# Mutating a minibinder against an Actinomycetota acetyltransferase

The target was an acetyltransferase from Actinomycetota.

Target sequence: MTLSTDMTVTRSPDRRRYEAAVNGTTVAGFIDYQETSELVVLSHTDVDASFEGRGVGSALARAALDDVRDRGLKALVVCPFILGWLRRHREYRDVLFNAPPAKVTD

Starting binder sequence: SNYPPLSEKGIKKILDPIIQLKKDGNDKKAEELLSILIKLIKKNGSKVSKKVRKLIKKVIKYVNQ

The two are predicted to dock like this:
Amino acid sequence: MTLSTDMTVTRSPDRRRYEAAVNGTTVAGFIDYQETSELVVLSHTDVDASFEGRGVGSALARAALDDVRDRGLKALVVCPFILGWLRRHREYRDVLFNAPPAKVTD
Amino acid sequence: SNYPPLSEKGIKKILDPIIQLKKDGNDKKAEELLSILIKLIKKNGSKVSKKVRKLIKKVIKYVNQ
């Protein structure tokens, strides 16, 4: 959709979720998380069937990982959706907990 | 939907880092991540097999030794 939805992703600490809201009120999907002082465990993703195909899951994954990076934390990703998404978005390797060090070939 | 909940495979993906952190001497981080695993299992109820529950119990014992 080229005329863009009014979708925003926010973190809800009380619900321990990143939530995608449409028009500021309707939750289209979420990522469940748990966190420690250093880690955010991304445990489950769900997108409402009525919003499938609109990029909600990708927006959630990007926003969650960006937030983890911005907060100086690491992500431990265990939910299947984000794991699959990360195969196409390797630029987030620096945010992942236990990611192998990048090889330096000199 | 096509967004399945935390599975036994996902639980194992948390278990492996817990074990490695303990092996590396990072006891506090291993304990913190174990605490998170326990919370996630409680949230999911009894969705784990007997085999996975036994593995979790072994890891709990290992971390607490």

All structures and effects here were computed from predictions of the interface, and nothing was measured in a lab.

## The helices facing target Glu38, Leu76 and Val78

The first candidate carried Lys29→Met in the binder's second helix, where the lysine lay against target Glu38 and formed a salt bridge with it. Predicted binding was reduced relative to the starting design, which served as the reference. The candidate could not be placed reliably on the target. Methionine is long and flexible like lysine but uncharged, so it may have given up the ion pair without offering a good fit in return.

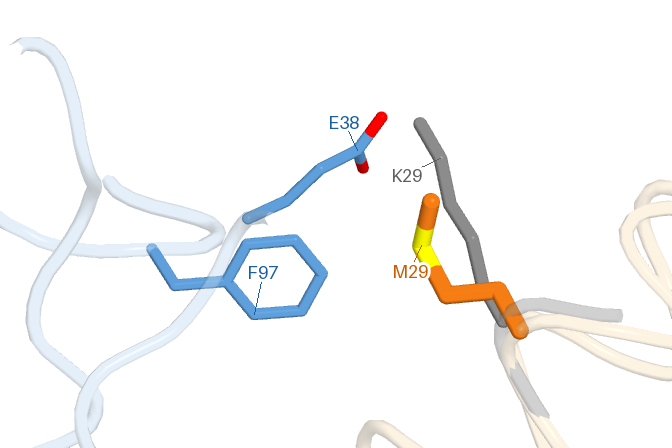
Lys29→Met overlaid on the reference pose near target Glu38 and Phe97, with the old side chain gray, the new one orange and target residues blue. Dashes in these pictures mark polar contacts in a single prediction; the discussion ignores those that don't recur across predictions.

Pro17→Asp changed a residue in the binder's first helix that rested on target Leu76. The mutation was predicted to weaken binding greatly, and no dependable pose emerged. A carboxylate is costly to bury beside a leucine, although losing proline's particular shape may have mattered as much as adding the charge.

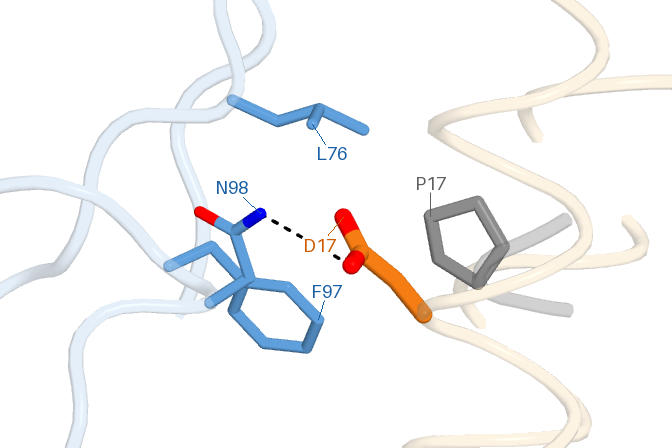
Pro17→Asp beside target Leu76, Phe97 and Asn98.

Pro17→Ile put a branched hydrocarbon at the same contact with target Leu76. Predicted binding again fell sharply, with the binder's placement uncertain. Nonpolar character was evidently not enough, which suggested a need for the compact ring or for proline's effect on the helix backbone.

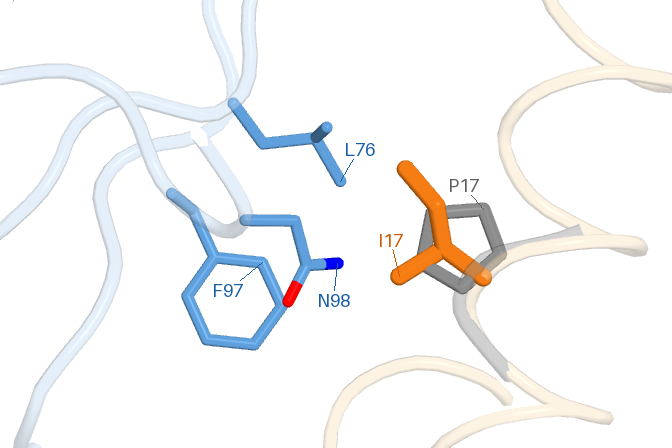
Pro17→Ile superimposed on the reference pose, with target Leu76, Phe97 and Asn98.

Binder Lys13, also in the first helix, touched target Val78 and Leu83, and the next candidate carried Lys13→Phe. This was predicted to destabilize the complex severely, leaving no trustworthy view of its contacts. Lysine can lay its methylene groups on a nonpolar patch while keeping its charge in water, and a rigid ring may have been unable to follow that path.

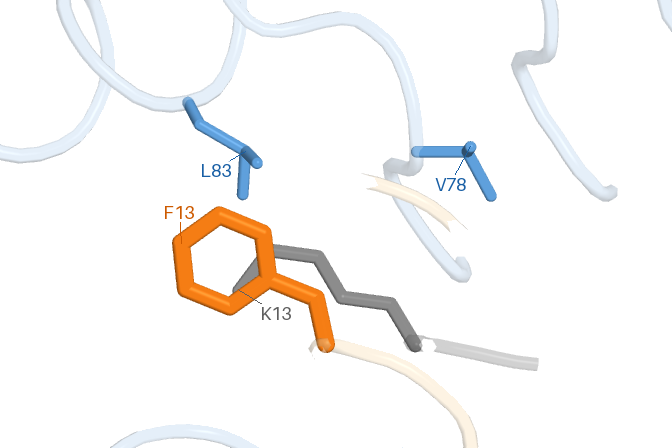
Lys13→Phe next to target Val78 and Leu83.

## The N-terminal loop and the second helix

At the tip of the binder's N-terminal loop, Ser1→Asp replaced a residue that hydrogen-bonded to target Asp46. Predicted binding was reduced, and the docking became unreliable. Repulsion between two neighboring carboxylates was a plausible cause.

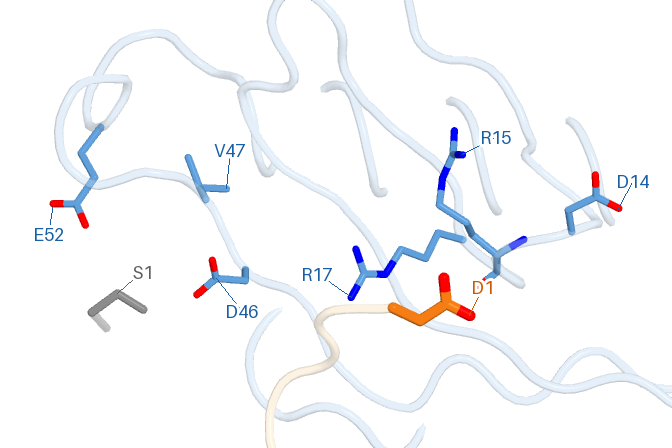
Ser1→Asp overlaid on the reference pose, with target residues including Asp46, Val47 and Glu52.

Glu32→Leu altered the binder's second helix where it met target Thr36. A large loss of binding was predicted, without a well-defined complex. The target's Thr36–Ser37 loop is polar, and leucine may have suited it poorly because its side chain cannot form hydrogen bonds.

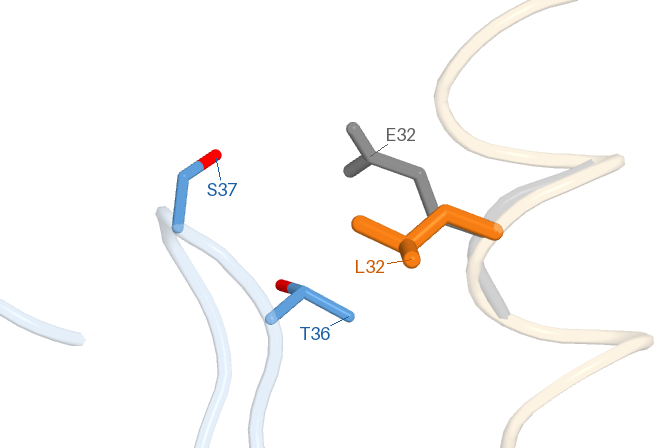
Glu32→Leu laid onto the reference pose beside target Thr36 and Ser37.

Back in the binder's N-terminal loop, Leu6 leaned on target Val78. Leu6→Trp was predicted to weaken binding, and the resulting pose was too uncertain to interpret. The indole ring was perhaps too bulky for the space beside the valine.

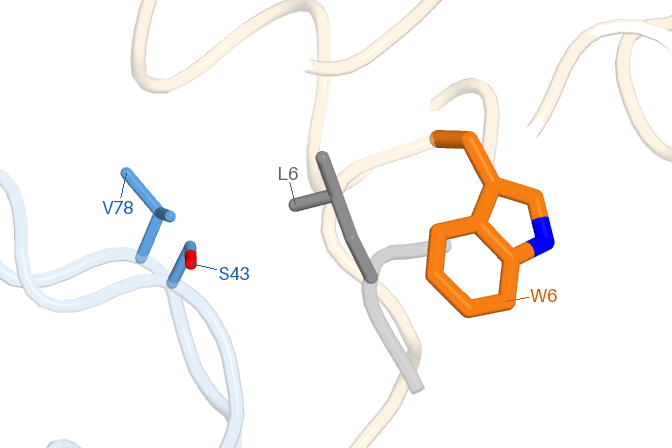
Leu6→Trp superimposed on the reference pose near target Ser43 and Val78.

Leu40→Ser shortened a side chain in the binder's second helix that covered target Gln34 and Ser43, both on strands. Predicted binding dropped steeply, and no convincing arrangement was found. Although those partners are polar, leucine probably supplied close surface contact that serine was too short to match.

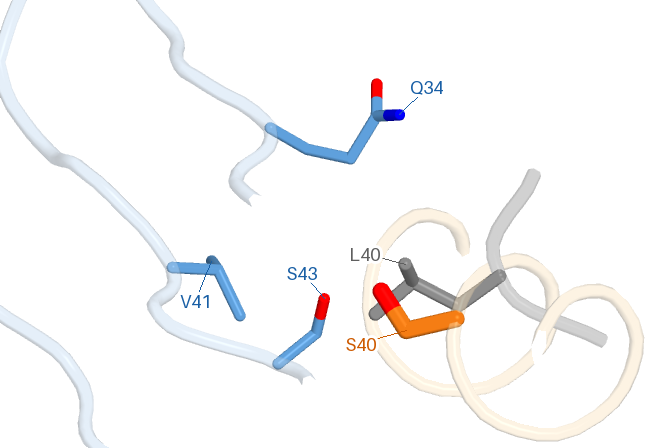
Leu40→Ser facing target Gln34, Val41 and Ser43.

Pro4→Leu changed a binder loop residue that sat against target Pro80 and made a backbone hydrogen bond to target His44. The complex was predicted to be much less stable, with no clear binding geometry. Proline restricts the backbone, so it may have held the loop in the shape needed for both contacts.

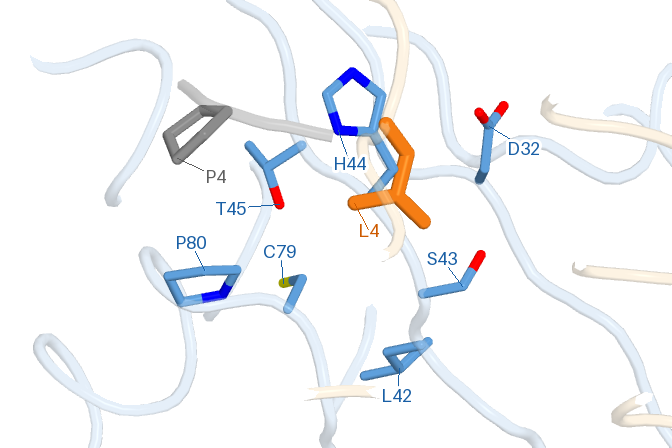
Pro4→Leu overlaid on the reference pose, with target residues including His44 and Pro80.

Glu32→Gly removed the binder side chain that touched target Thr36 altogether. This too was predicted to weaken binding markedly, and the pose was left unresolved. Glycine tends to loosen helices, but the similar result with helix-friendly leucine suggested that glutamate's polar side chain itself contributed.

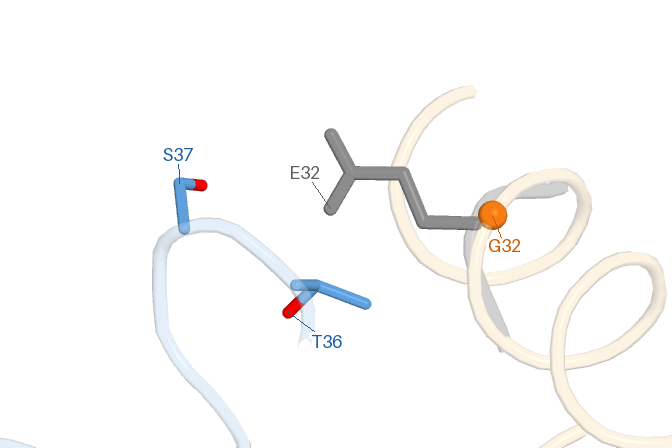
Glu32→Gly laid onto the reference pose near target Thr36 and Ser37.

## The first helix over the target's nonpolar patch

Ile14→Arg introduced a charge where the binder's first helix contacted target Val78. Predicted binding was greatly reduced, and the binder had no reliable position. Arginine would probably have had to shed water among nonpolar side chains, with little to compensate its charge.

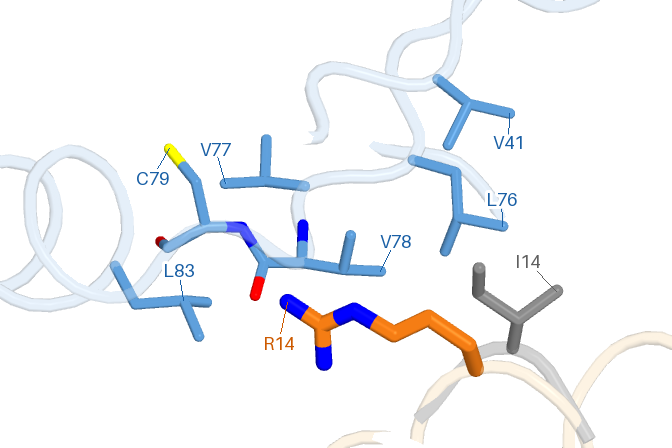
Ile14→Arg superimposed on the reference pose among target residues including Val41, Leu76, Val78 and Leu83.

Pro17→Leu offered target Leu76 another aliphatic partner in place of the binder's proline, this time one that favors helices. It was predicted to destabilize the complex heavily and gave no credible pose. With aspartate, isoleucine and leucine all faring alike, the likeliest requirement was proline's own geometry.

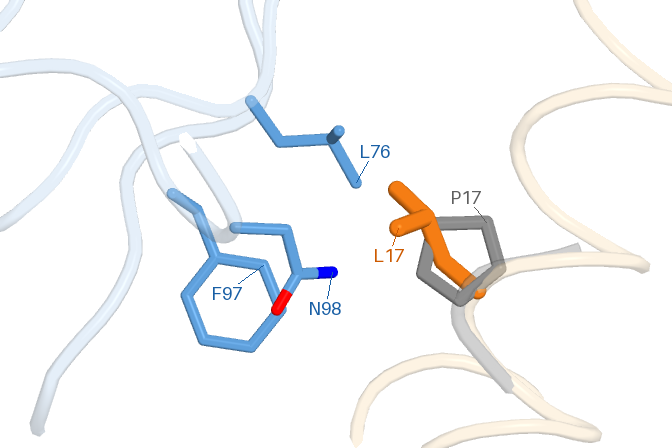
Pro17→Leu overlaid on the reference pose beside target Leu76, Phe97 and Asn98.

## Around target Glu38 and Leu39

Lys29→Val returned to the binder lysine that touched target Glu38 and paired with its charge. The mutation was predicted to strengthen binding, and this candidate became the reference. Val29 contacted both Glu38 and Leu39 of the target, while binder Glu32 gained a hydrogen bond to the backbone of target Ser37. Binder Ile36 lost contact with target Thr36, as did binder Leu40 with target Gln34.

The salt bridge from position 29 was therefore dispensable in the model. Since methionine had also removed it and fared worse, the gain probably came from valine's short, branched shape letting the helix settle differently.

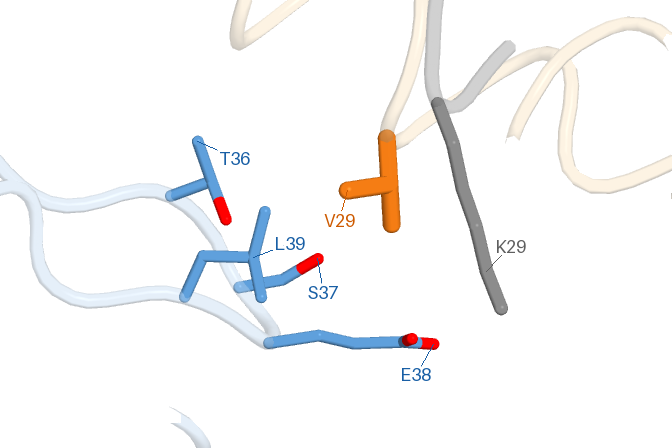
Lys29→Val with target Thr36, Ser37, Glu38 and Leu39.

On that background, Asn26→Lys changed a residue in the loop between the binder's first two helices that only grazed target Glu38. Predicted binding improved, and the new reference carried both mutations. Lys26 lay against Glu38 and formed a salt bridge, plausibly restoring the charge pairing from a more suitable position.

Elsewhere, binder Pro4 gained contact with target His44, and binder Asp16 met target Pro101 and hydrogen-bonded to the backbone of target Ala102. The Val29 contact with target Leu39 and the Glu32 bond to target Ser37 disappeared, so the new salt bridge may not have been the whole explanation.

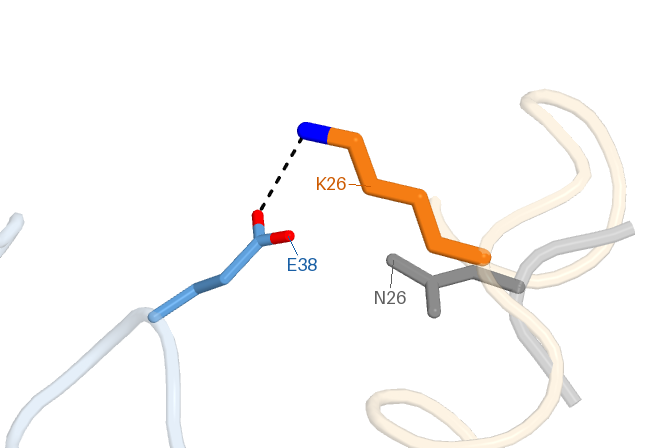
Asn26→Lys next to target Glu38.

Leu33→Phe enlarged a residue in the binder's second helix that pressed on target Leu76. Compared with the double mutant, predicted binding was far weaker, and the complex could not be modelled with confidence. The leucine pair probably fitted closely already, leaving little room for a broad, flat ring.

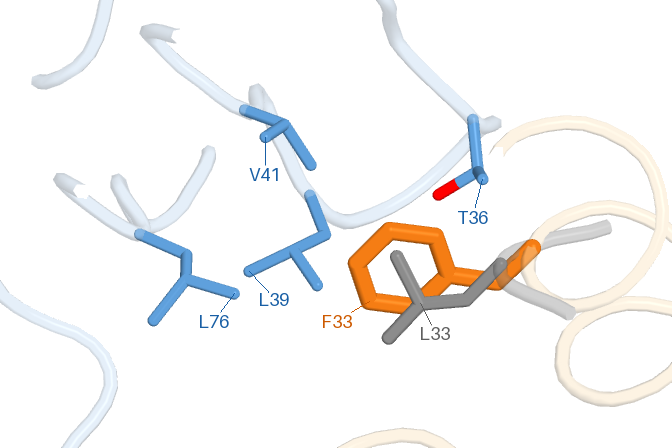
Leu33→Phe among target Thr36, Leu39, Val41 and Leu76.

## Target Val78 and the target's C-terminal tail

Leu6→Pro changed a binder loop residue that, in the current reference, made only marginal contact with target Val78. This was predicted to stabilize the complex, and it was carried forward with Val29 and Lys26. Pro6 made a firm contact with Val78. Binder Tyr3 gave up its contact and hydrogen bond with target Asp32, instead lying along target Thr45 and Asp46 and making a backbone hydrogen bond to target His44. Binder Pro4 no longer touched His44.

A third consecutive proline likely stiffened the loop in a shape that matched the target's strand. A preference for a compact residue here would also fit the earlier tryptophan result.

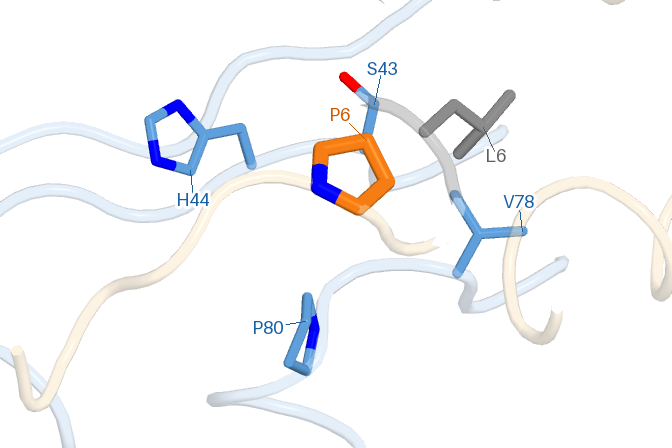
Leu6→Pro near target Ser43, His44, Val78 and Pro80.

Asp16→Ala trimmed a residue in the binder's first helix that by then just brushed target Ala99, Pro100 and Thr105. Predicted binding was essentially unchanged, so the reference stayed. Ala16 had no persistent target contact. Binder Glu32 regained its bond to the backbone of target Ser37, while binder Lys13 lost target Leu83 and binder Val29 lost target Thr36. The aspartate's light contacts apparently contributed little.

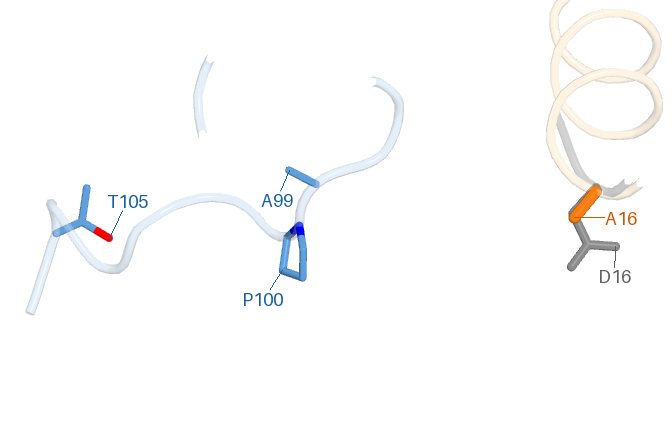
Asp16→Ala with target Ala99, Pro100 and Thr105.

Ile19→Val removed one carbon from a residue in the binder's first helix that had no lasting contact with the target. Predicted binding stayed about level, and the mutation was not kept. Val19 did touch target Ala102 and Val104, but this stretch near the target's C-terminus may have been too mobile for those contacts to add much.

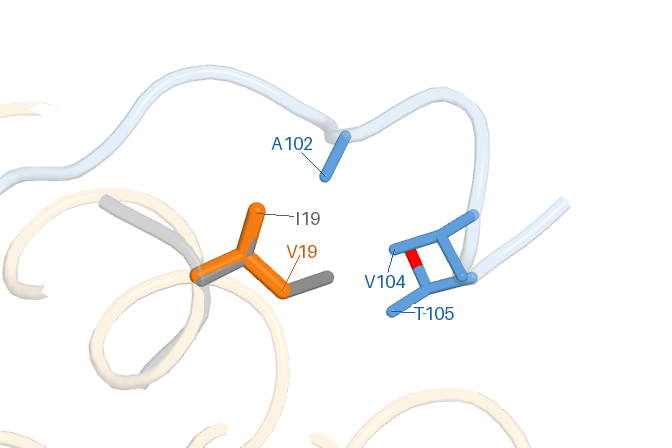
Ile19→Val beside target Ala102, Val104 and Thr105.

## The interface as a whole

The best design combined Lys29→Val, Asn26→Lys and Leu6→Pro. Its interface was modelled with confidence, and its predicted binding was far better than that of the starting design.

Final binder sequence: SNYPPPSEKGIKKILDPIIQLKKDGKDKVAEELLSILIKLIKKNGSKVSKKVRKLIKKVIKYVNQ

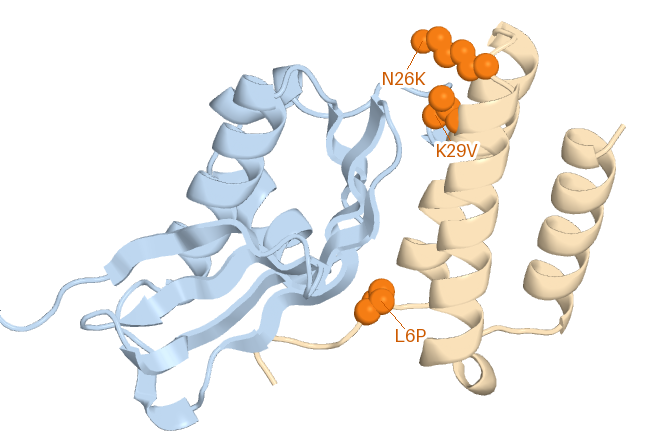
The final complex, with the target pale blue, the binder pale orange and the side chains that differ from the start shown as orange spheres.

The predictions favored closely fitting side chains over the target's nonpolar patch. Binder Ile14 covered target Leu76 and Val78, Leu33 met target Leu76, and Pro17 met target Leu76, Phe97 and Ala99, with flexible Lys13 lying on target Leu83. Charge at position 14, aromatic rings at 13 or 33, and every tested replacement of Pro17 were strongly disfavored.

Along the target's His44–Val47 strand, the models preferred a proline-rich binder loop, with Tyr3 on the strand, Pro4 on target Pro80 and Pro6 on target Val78. Leucine at 4, tryptophan at 6 and an acid at 1 all reduced predicted binding.

Around target Thr36 and Glu38, the favored arrangement was a lysine at binder position 26 for the salt bridge, compact valine rather than methionine at 29, and glutamate rather than leucine or glycine at 32. Position 40 did much better with leucine's bulk against target Ser43 than with serine. Binder Leu21 on target Phe97, Ile36 on target Gln34, Glu35 and Val41, and the salt bridge from Lys43 to target Asp32 also appeared in the final model, but were never tested by mutation. The small changes at binder positions 16 and 19, facing the target's tail, made no appreciable difference to predicted binding.